# Designing a minibinder for an archaeal KEOPS complex subunit

The target is a KEOPS complex subunit from Archaea: MSIECTIEIQYRNEMHAETIKKAIELENENYATASVEGHRLLIKATAASIPSLLHTIEDLLVCIKAAEDAMKVSEAGSLHGALSDENG

The starting design is: SPSLYYILRRAFRAALLILLGPPPPGGVVEVKVKEEKGGKLEVEVIARVDDDIIIRIRIKVSDPKAIENYPEIVEKLEEEEQ

Predicted complex (target, then binder):
């Protein structure tokens, strides 16, 4: 492939990076590869042309947003009991 | 705080604009370097998100012909920043 795009995201913790990695693998296994090293998520996508790269990255971004939104819901659920006690 | 999606999208589009030709648009978090070592083109953009998340995007082009003649994409990317 003539174009290689590497996206590196340094997260606060490895669990965050792993969660995003799994989301990417479910939707983008044919377009991109993802790996985690410590707190760092590394995503590689290759393409023969700029239009193909754009398509791949747009799909990837949609997956990342969906996973990000899902983690916010899960984090809220984990804190639910503590917040209820404080209001309580 | 702004979602990772929107910041990542802006960083990726900034990297494409640098690679495809015109000067980067304003509002890009950080623009690093075009590198031509060995005849390959490379651009790197770094963005910082709230909560100490750092995003680094690198686009490497092995064949310069793969990025030729995309003025319509450049124009579209510039318009989307409005």
């Amino acid at each position: 492939m003539s174009i290689e795009c590497t996206i590196e995201i340094q997260y606060r913790n490895e669990m965050h990076a792993e969660t995003i990695k799994k989301a990417i693998e479910l939707e983008n296994e044919n377009y991109a590869t993802a790996s985690v090293e410590g707190h760092r998520l590394l995503i590689k996508a290759t393409a023969a042309s700029i239009p193909s790269l754009l398509h791949t990255i747009e799909d990837l971004l949609v997956c990342i947003k969906a996973a990000e939104d899902a983690m916010k819901v899960s984090e809220a659920g984990s804190l639910h009991g503590a917040l209820s006690d404080e209001n309580g | 705080s702004p979602s990772l999606y929107y910041i990542l999208r802006r960083a990726f589009r900034a990297a494409l604009l640098i690679l495809l030709g015109p000067p980067p648009p304003g509002g890009v978090v950080e623009v690093k370097v075009k590198e031509e070592k060995g005849g390959k083109l490379e651009v790197e953009v770094i963005a910082r998100v709230d909560d100490d998340i750092i995003i680094r995007i690198r686009i490497k082009v092995s064949d310069p012909k793969a990025i030729e003649n995309y003025p319509e994409i450049v124009e579209k990317l510039e318009e989307e920043e409005q």

All structures and effects on binding here are computed from a model's assessment of the interface, not measured.

Step 1. Tyr5Met/Arg56Met sharply decreases predicted affinity. Tyr5, in the binder's first helix, lies against target Leu61 and Lys65, whereas methionine finds no lasting contact. On the binder's third strand, Met56 keeps the backbone hydrogen bond to target Glu8 but lacks the charge for arginine's salt bridge. Either loss could matter.

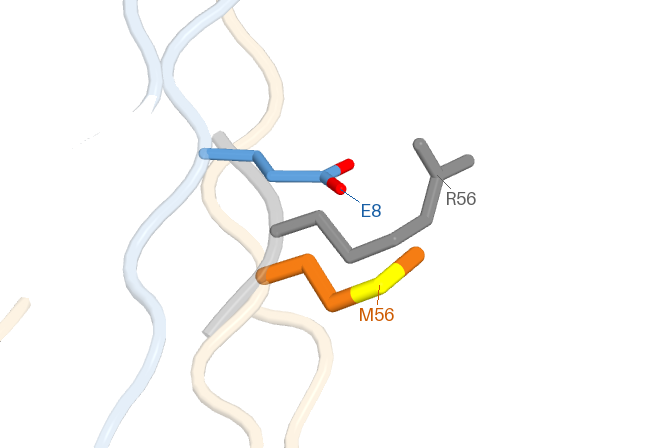
Arg56Met beside target Glu8, with the old side chain gray, the new one orange and the target blue. Here and below, any dashes link polar atoms that lie close in one sampled model; a bond that most other predictions lack is treated as absent in the text.

Step 2. Ile54Thr/Tyr70Gln comes out far behind the starting design in the prediction. Binder strand position 54 still bonds to the backbone of target Gln10. In a binder loop, however, Tyr70's ring rests on target Ile50 and Pro51, and polar glutamine only grazes them, which may leave this hydrophobic patch poorly covered.

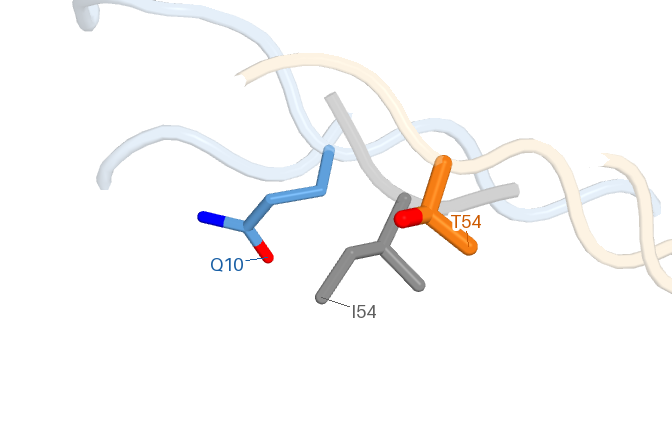
Ile54Thr with target Gln10.

Step 3. Ser3Lys/Leu16Thr/Tyr70Ile is predicted to be harmful. In the first helix, Leu16 presses against target Leu54, which the smaller threonine hardly reaches. Ile70 keeps target Ile50 but gives up Pro51, and Lys3 loses serine's faint contact with target Glu68. Thinner hydrophobic packing is a plausible cause.

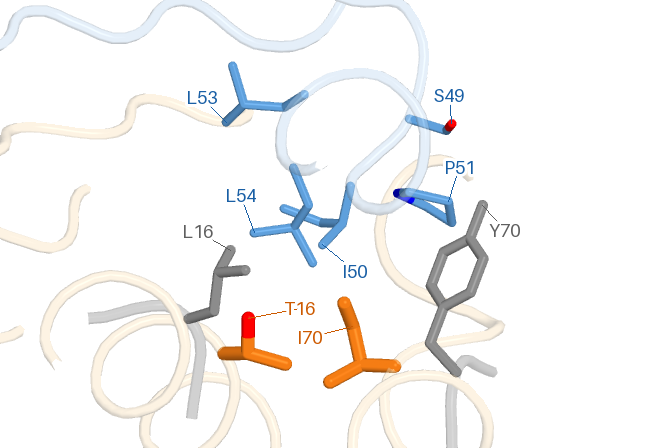
Tyr70Ile and Leu16Thr near target Ile50, Pro51 and Leu54.

Step 4. With Ile59Leu/Lys60Arg, the modelled interface improves, and this becomes the working design. Both strand positions keep their roles, 59 against target Cys5 and 60 bonded to the backbone of target Glu4. Elsewhere, binder Leu4 takes over from Ile55 against target Ile9, Ile53 meets target Tyr11, and Asp52 gains a backbone bond to target Arg12. The strand may sit better, though neither substitution can be credited alone.

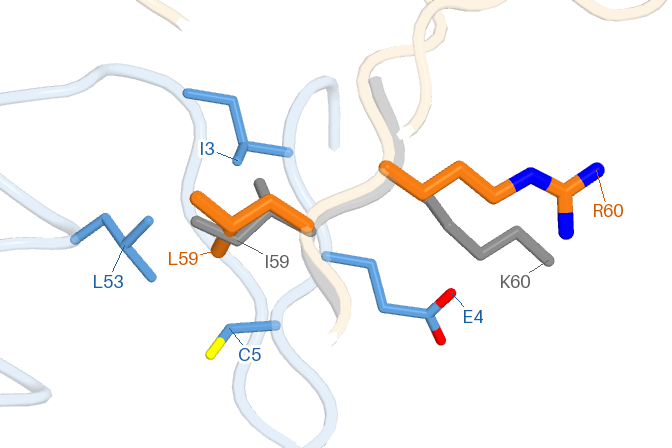
Ile59Leu and Lys60Arg with target Ile3, Glu4, Cys5 and Leu53.

Step 5. The predicted effect of Tyr5Glu/Arg56Asn is strongly negative. Glu5 abandons tyrosine's packing on target Leu61 and Lys65 and its backbone bond to target Glu68, while neutral Asn56 forfeits the salt bridge to target Glu8. Binder Leu4 and Phe12 also shed contacts, suggesting a looser first helix.

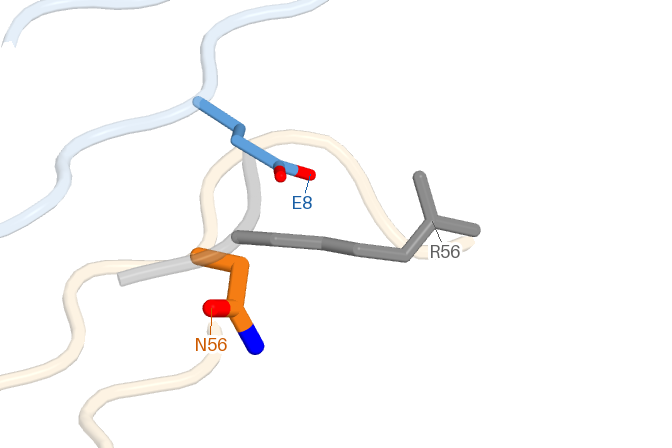
Arg56Asn next to target Glu8.

Step 6. Tyr5Phe/Tyr70Thr comes out behind the working design in the prediction. Although phenylalanine keeps an aromatic ring, it holds none of Tyr5's contacts, and neighbouring Leu4 slips from target Ile9, Ile64 and Glu68. Thr70 merely brushes target Ile50. With both tyrosines replaced, the cost of each is unclear.

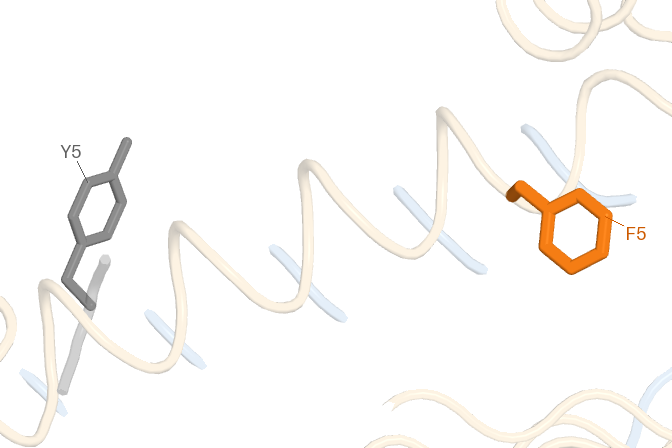
Tyr5Phe, with the old binder laid onto the new pose and no target residue near enough to draw.

Step 7. Predicted affinity decreases steeply with Ile55Thr/Arg58Thr. Binder position 55 only skims the target strand before and after, and 58 keeps its backbone bond to target Thr6. Yet the binder shifts, and Leu4 loses its hold on target Ile9, Ile64 and Glu68. Ile55 may help support the helix through its hydrophobic bulk, but the local contacts do not settle this.

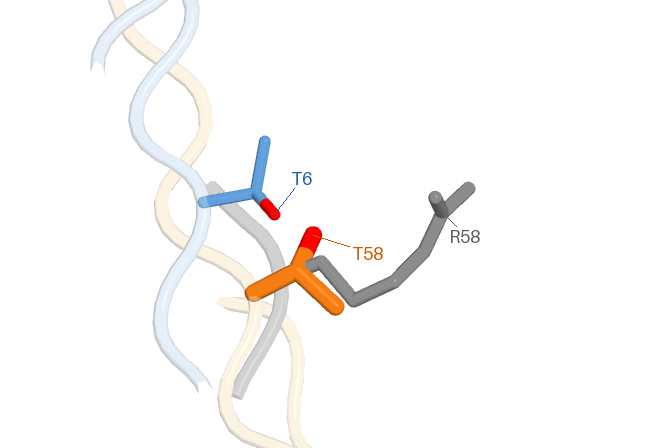
Arg58Thr opposite target Thr6.

Step 8. Tyr5Leu/Ile53Leu/Asp63Gln is predicted to be very harmful. In the working design, Tyr5 lies on the target helix, Ile53 meets target Tyr11, and loop residue Asp63 grazes target Ser2. The variant cannot be placed reliably on the target, so its contacts are unknown. The result fits the earlier setbacks involving Tyr5 without isolating it.

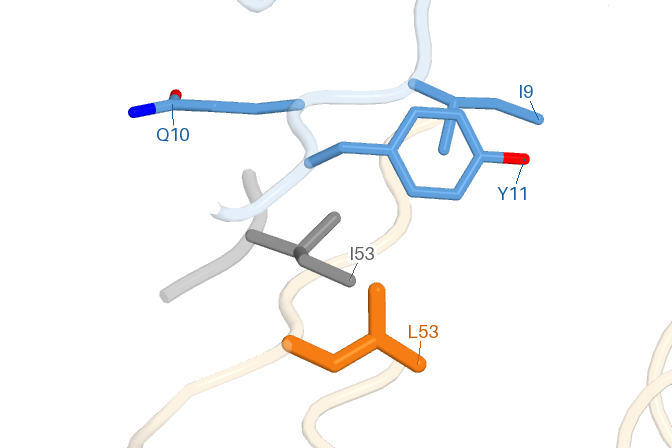
Ile53Leu near target Ile9, Gln10 and Tyr11.

Step 9. Under Leu4Asn/Ile55Leu/Leu59Asp, the modelled interface deteriorates severely, leaving no trustworthy binding arrangement. Binder Leu4 had packed against target Ile9 and Ile64, and Leu59 against target Cys5, while Ile55 made only light contact. Polar asparagine and charged aspartate are probably costly in these greasy sites, where they would have to shed water.

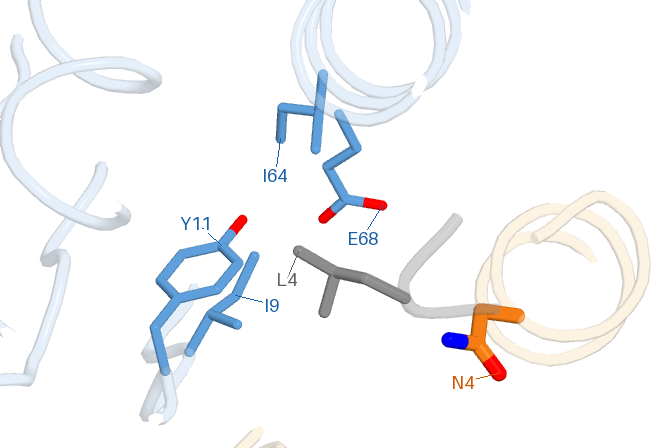
Leu4Asn among target Ile9, Tyr11, Ile64 and Glu68.

Step 10. Leu16Ile/Arg58Glu/Ser62Glu increases predicted affinity, and all three substitutions join the working design. Ile16 keeps target Ile50 but releases Leu54. Binder Glu58 and loop residue Glu62 retain backbone bonds to target Thr6 and Ser2, although serine's additional bond to Ser2 disappears, as does the backbone bond from binder Asp52 to target Arg12. These contacts do not explain the gain.

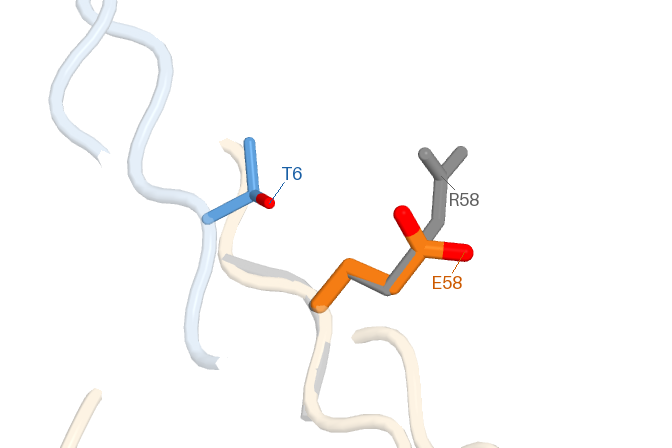
Arg58Glu across from target Thr6.

Step 11. Asp51Glu/Glu58Thr has a negative predicted effect. Binder loop position 51 has no regular target partner with either acid, and Thr58 preserves the backbone bond to target Thr6. The only contact lost is binder Ile53 against target Tyr11, hinting at a disturbance where the strand begins.

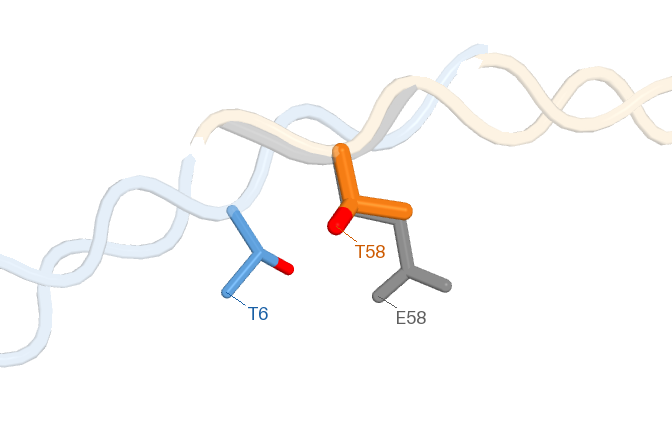
Glu58Thr with target Thr6.

Step 12. The prediction puts Arg10Tyr/Glu58Thr behind the working design. Position 10, in the binder's first helix, does not steadily engage the target as either residue, and 58 again pairs with target Thr6. Binder Leu8 loses target Ile7, but little else accounts for the decline.

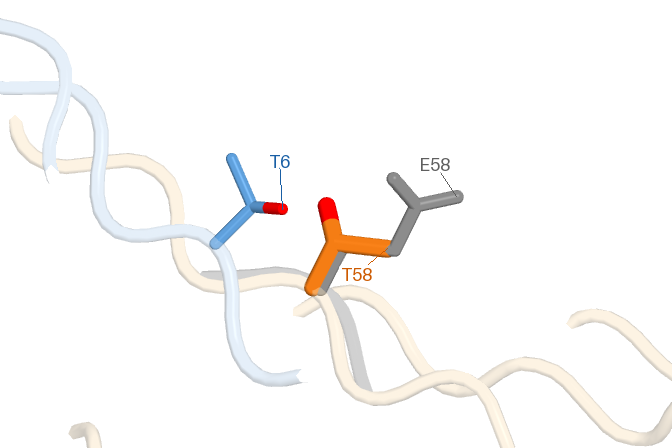
Glu58Thr beside target Thr6.

Step 13. Leu4Gly/Val61Ile causes a large decrease in predicted affinity. Glycine removes the side chain nestled among target Ile9, Tyr11 and Ile64, and the backbone bond to target Glu68 goes too. Binder Tyr5, Leu8 and Arg9 each lose a contact. Since strand position 61 still meets target Ile3, glycine, which also tends to fray helices, is the likelier cause.

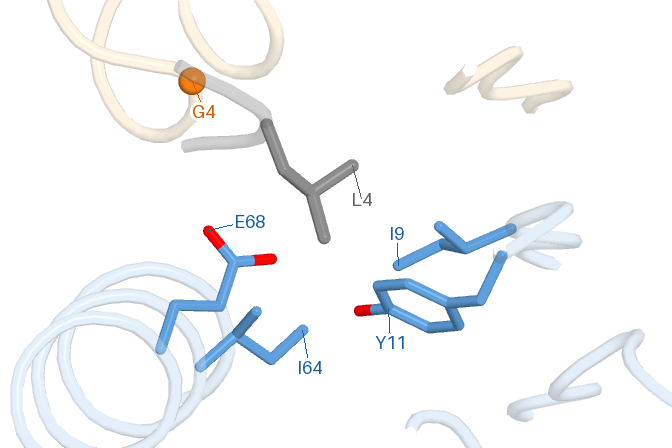
Leu4Gly with target Ile9, Tyr11, Ile64 and Glu68.

Step 14. Glu35Asn/Glu58Thr/Pro71Asp is predicted to be harmless but no real help, so the working design stays. Positions 35 and 71, in the binder's first strand and second helix, make no lasting target contact, and Thr58 keeps its bond to target Thr6. Binder Leu8 again loses target Ile7. Neither that loss nor Thr58, then, necessarily brings a setback.

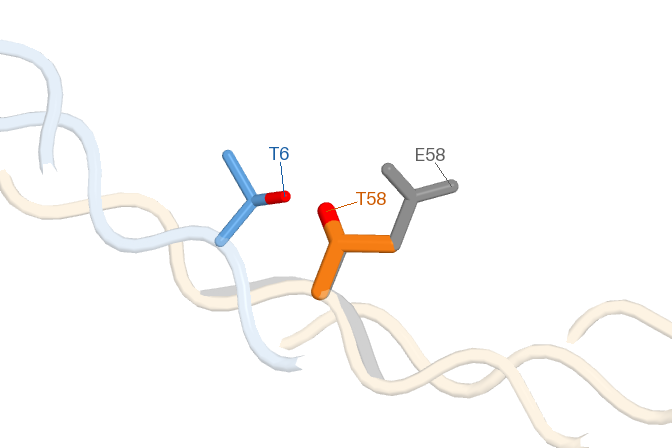
Glu58Thr opposite target Thr6.

Step 15. With Ile16Leu/Glu58Asp, the modelled interface deteriorates. Binder Leu16 regains target Leu54 alongside Ile50, and Asp58 keeps the backbone bond to target Thr6, so an added contact is no guarantee of progress. Aspartate's poor fit to strand geometry could contribute, but the two effects cannot be separated.

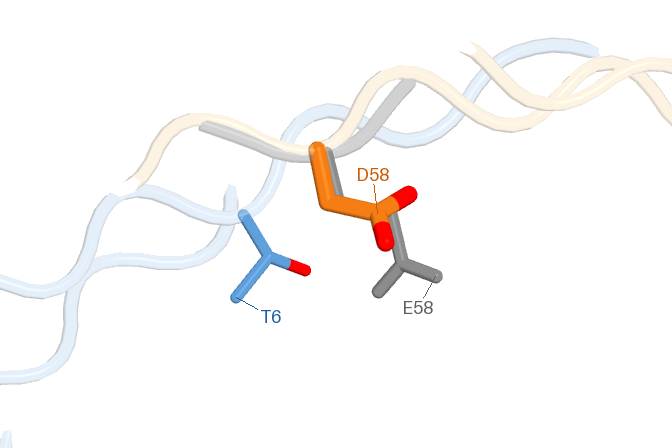
Glu58Asp next to target Thr6.

Step 16. Asp51Glu/Ile55Thr/Ala66Val comes out far behind in the prediction, with no dependable placement on the target. Beforehand, binder Asp51 has no steady partner, Ile55 grazes target Glu8, and Ala66 sits against target Ile3 from a loop. Valine might crowd that site, while Ile55Thr also featured in the large decline of step 7.

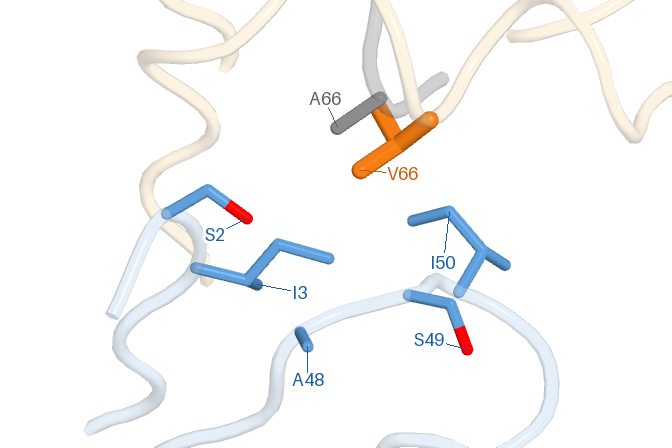
Ala66Val near target Ser2, Ile3 and Ile50.

Step 17. Ile54Thr/Ile67Leu decreases predicted affinity. Binder Thr54 keeps the backbone bond to target Gln10, loop residue Leu67 still touches target Ile50, and Asp52 even recovers its backbone bond to target Arg12. The contacts offer no explanation, though Ile54Thr was also part of the decline in step 2.

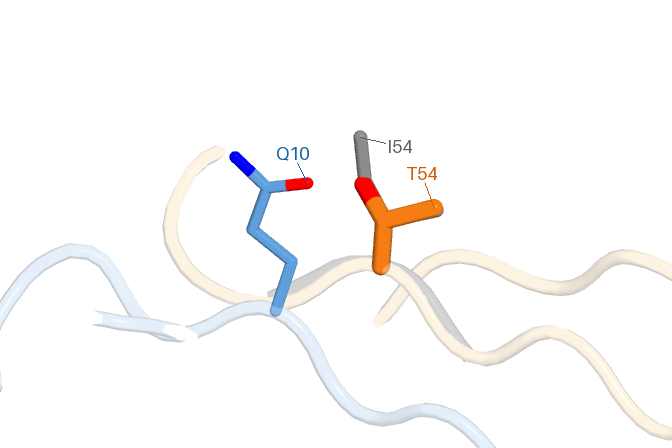
Ile54Thr beside target Gln10.

The best design is the one from step 10, carrying Leu16Ile/Arg58Glu/Ile59Leu/Lys60Arg/Ser62Glu. It comes out far ahead of the start in the prediction, with a confidently modelled interface.

Its sequence is: SPSLYYILRRAFRAAILILLGPPPPGGVVEVKVKEEKGGKLEVEVIARVDDDIIIRIELRVEDPKAIENYPEIVEKLEEEEQ

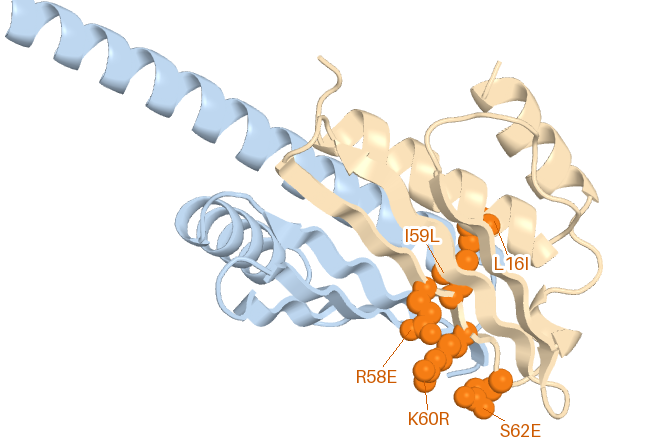
The whole final complex, with the target pale blue, the binder pale orange and side chains that differ from the start as orange spheres.

The predictions favor a binder that pairs a strand with the target's own and covers the neighbouring helix with hydrophobic side chains. Binder positions 54, 56, 58, 60 and 62 bond to the backbones of target Gln10, Glu8, Thr6, Glu4 and Ser2. Between them, Ile57, Leu59 and Val61 supply nonpolar packing against target Ile7, Cys5 and Ile3. Binder Arg56, Asp52 and Arg9 complement the charges of target Glu8, Arg12 and Glu58, respectively.

In the binder's first helix, the favored residues are a bulky aliphatic Leu4 for target Ile9, Tyr11 and Ile64, and Tyr5 for target Leu61 and Lys65. Binder Leu8 and Phe12, never varied, extend this hydrophobic face. The target patch around Ile50 and Pro51 is covered by binder Ile16, Leu20, Ile67, Ile73 and the ring of Tyr70.

The predictions argue against small or polar residues at binder positions 4, 16 and 70, a charge at 59, threonine at 54 or 55, and replacing Tyr5 or Arg56. Because substitutions always came in groups, these are patterns rather than individually established effects.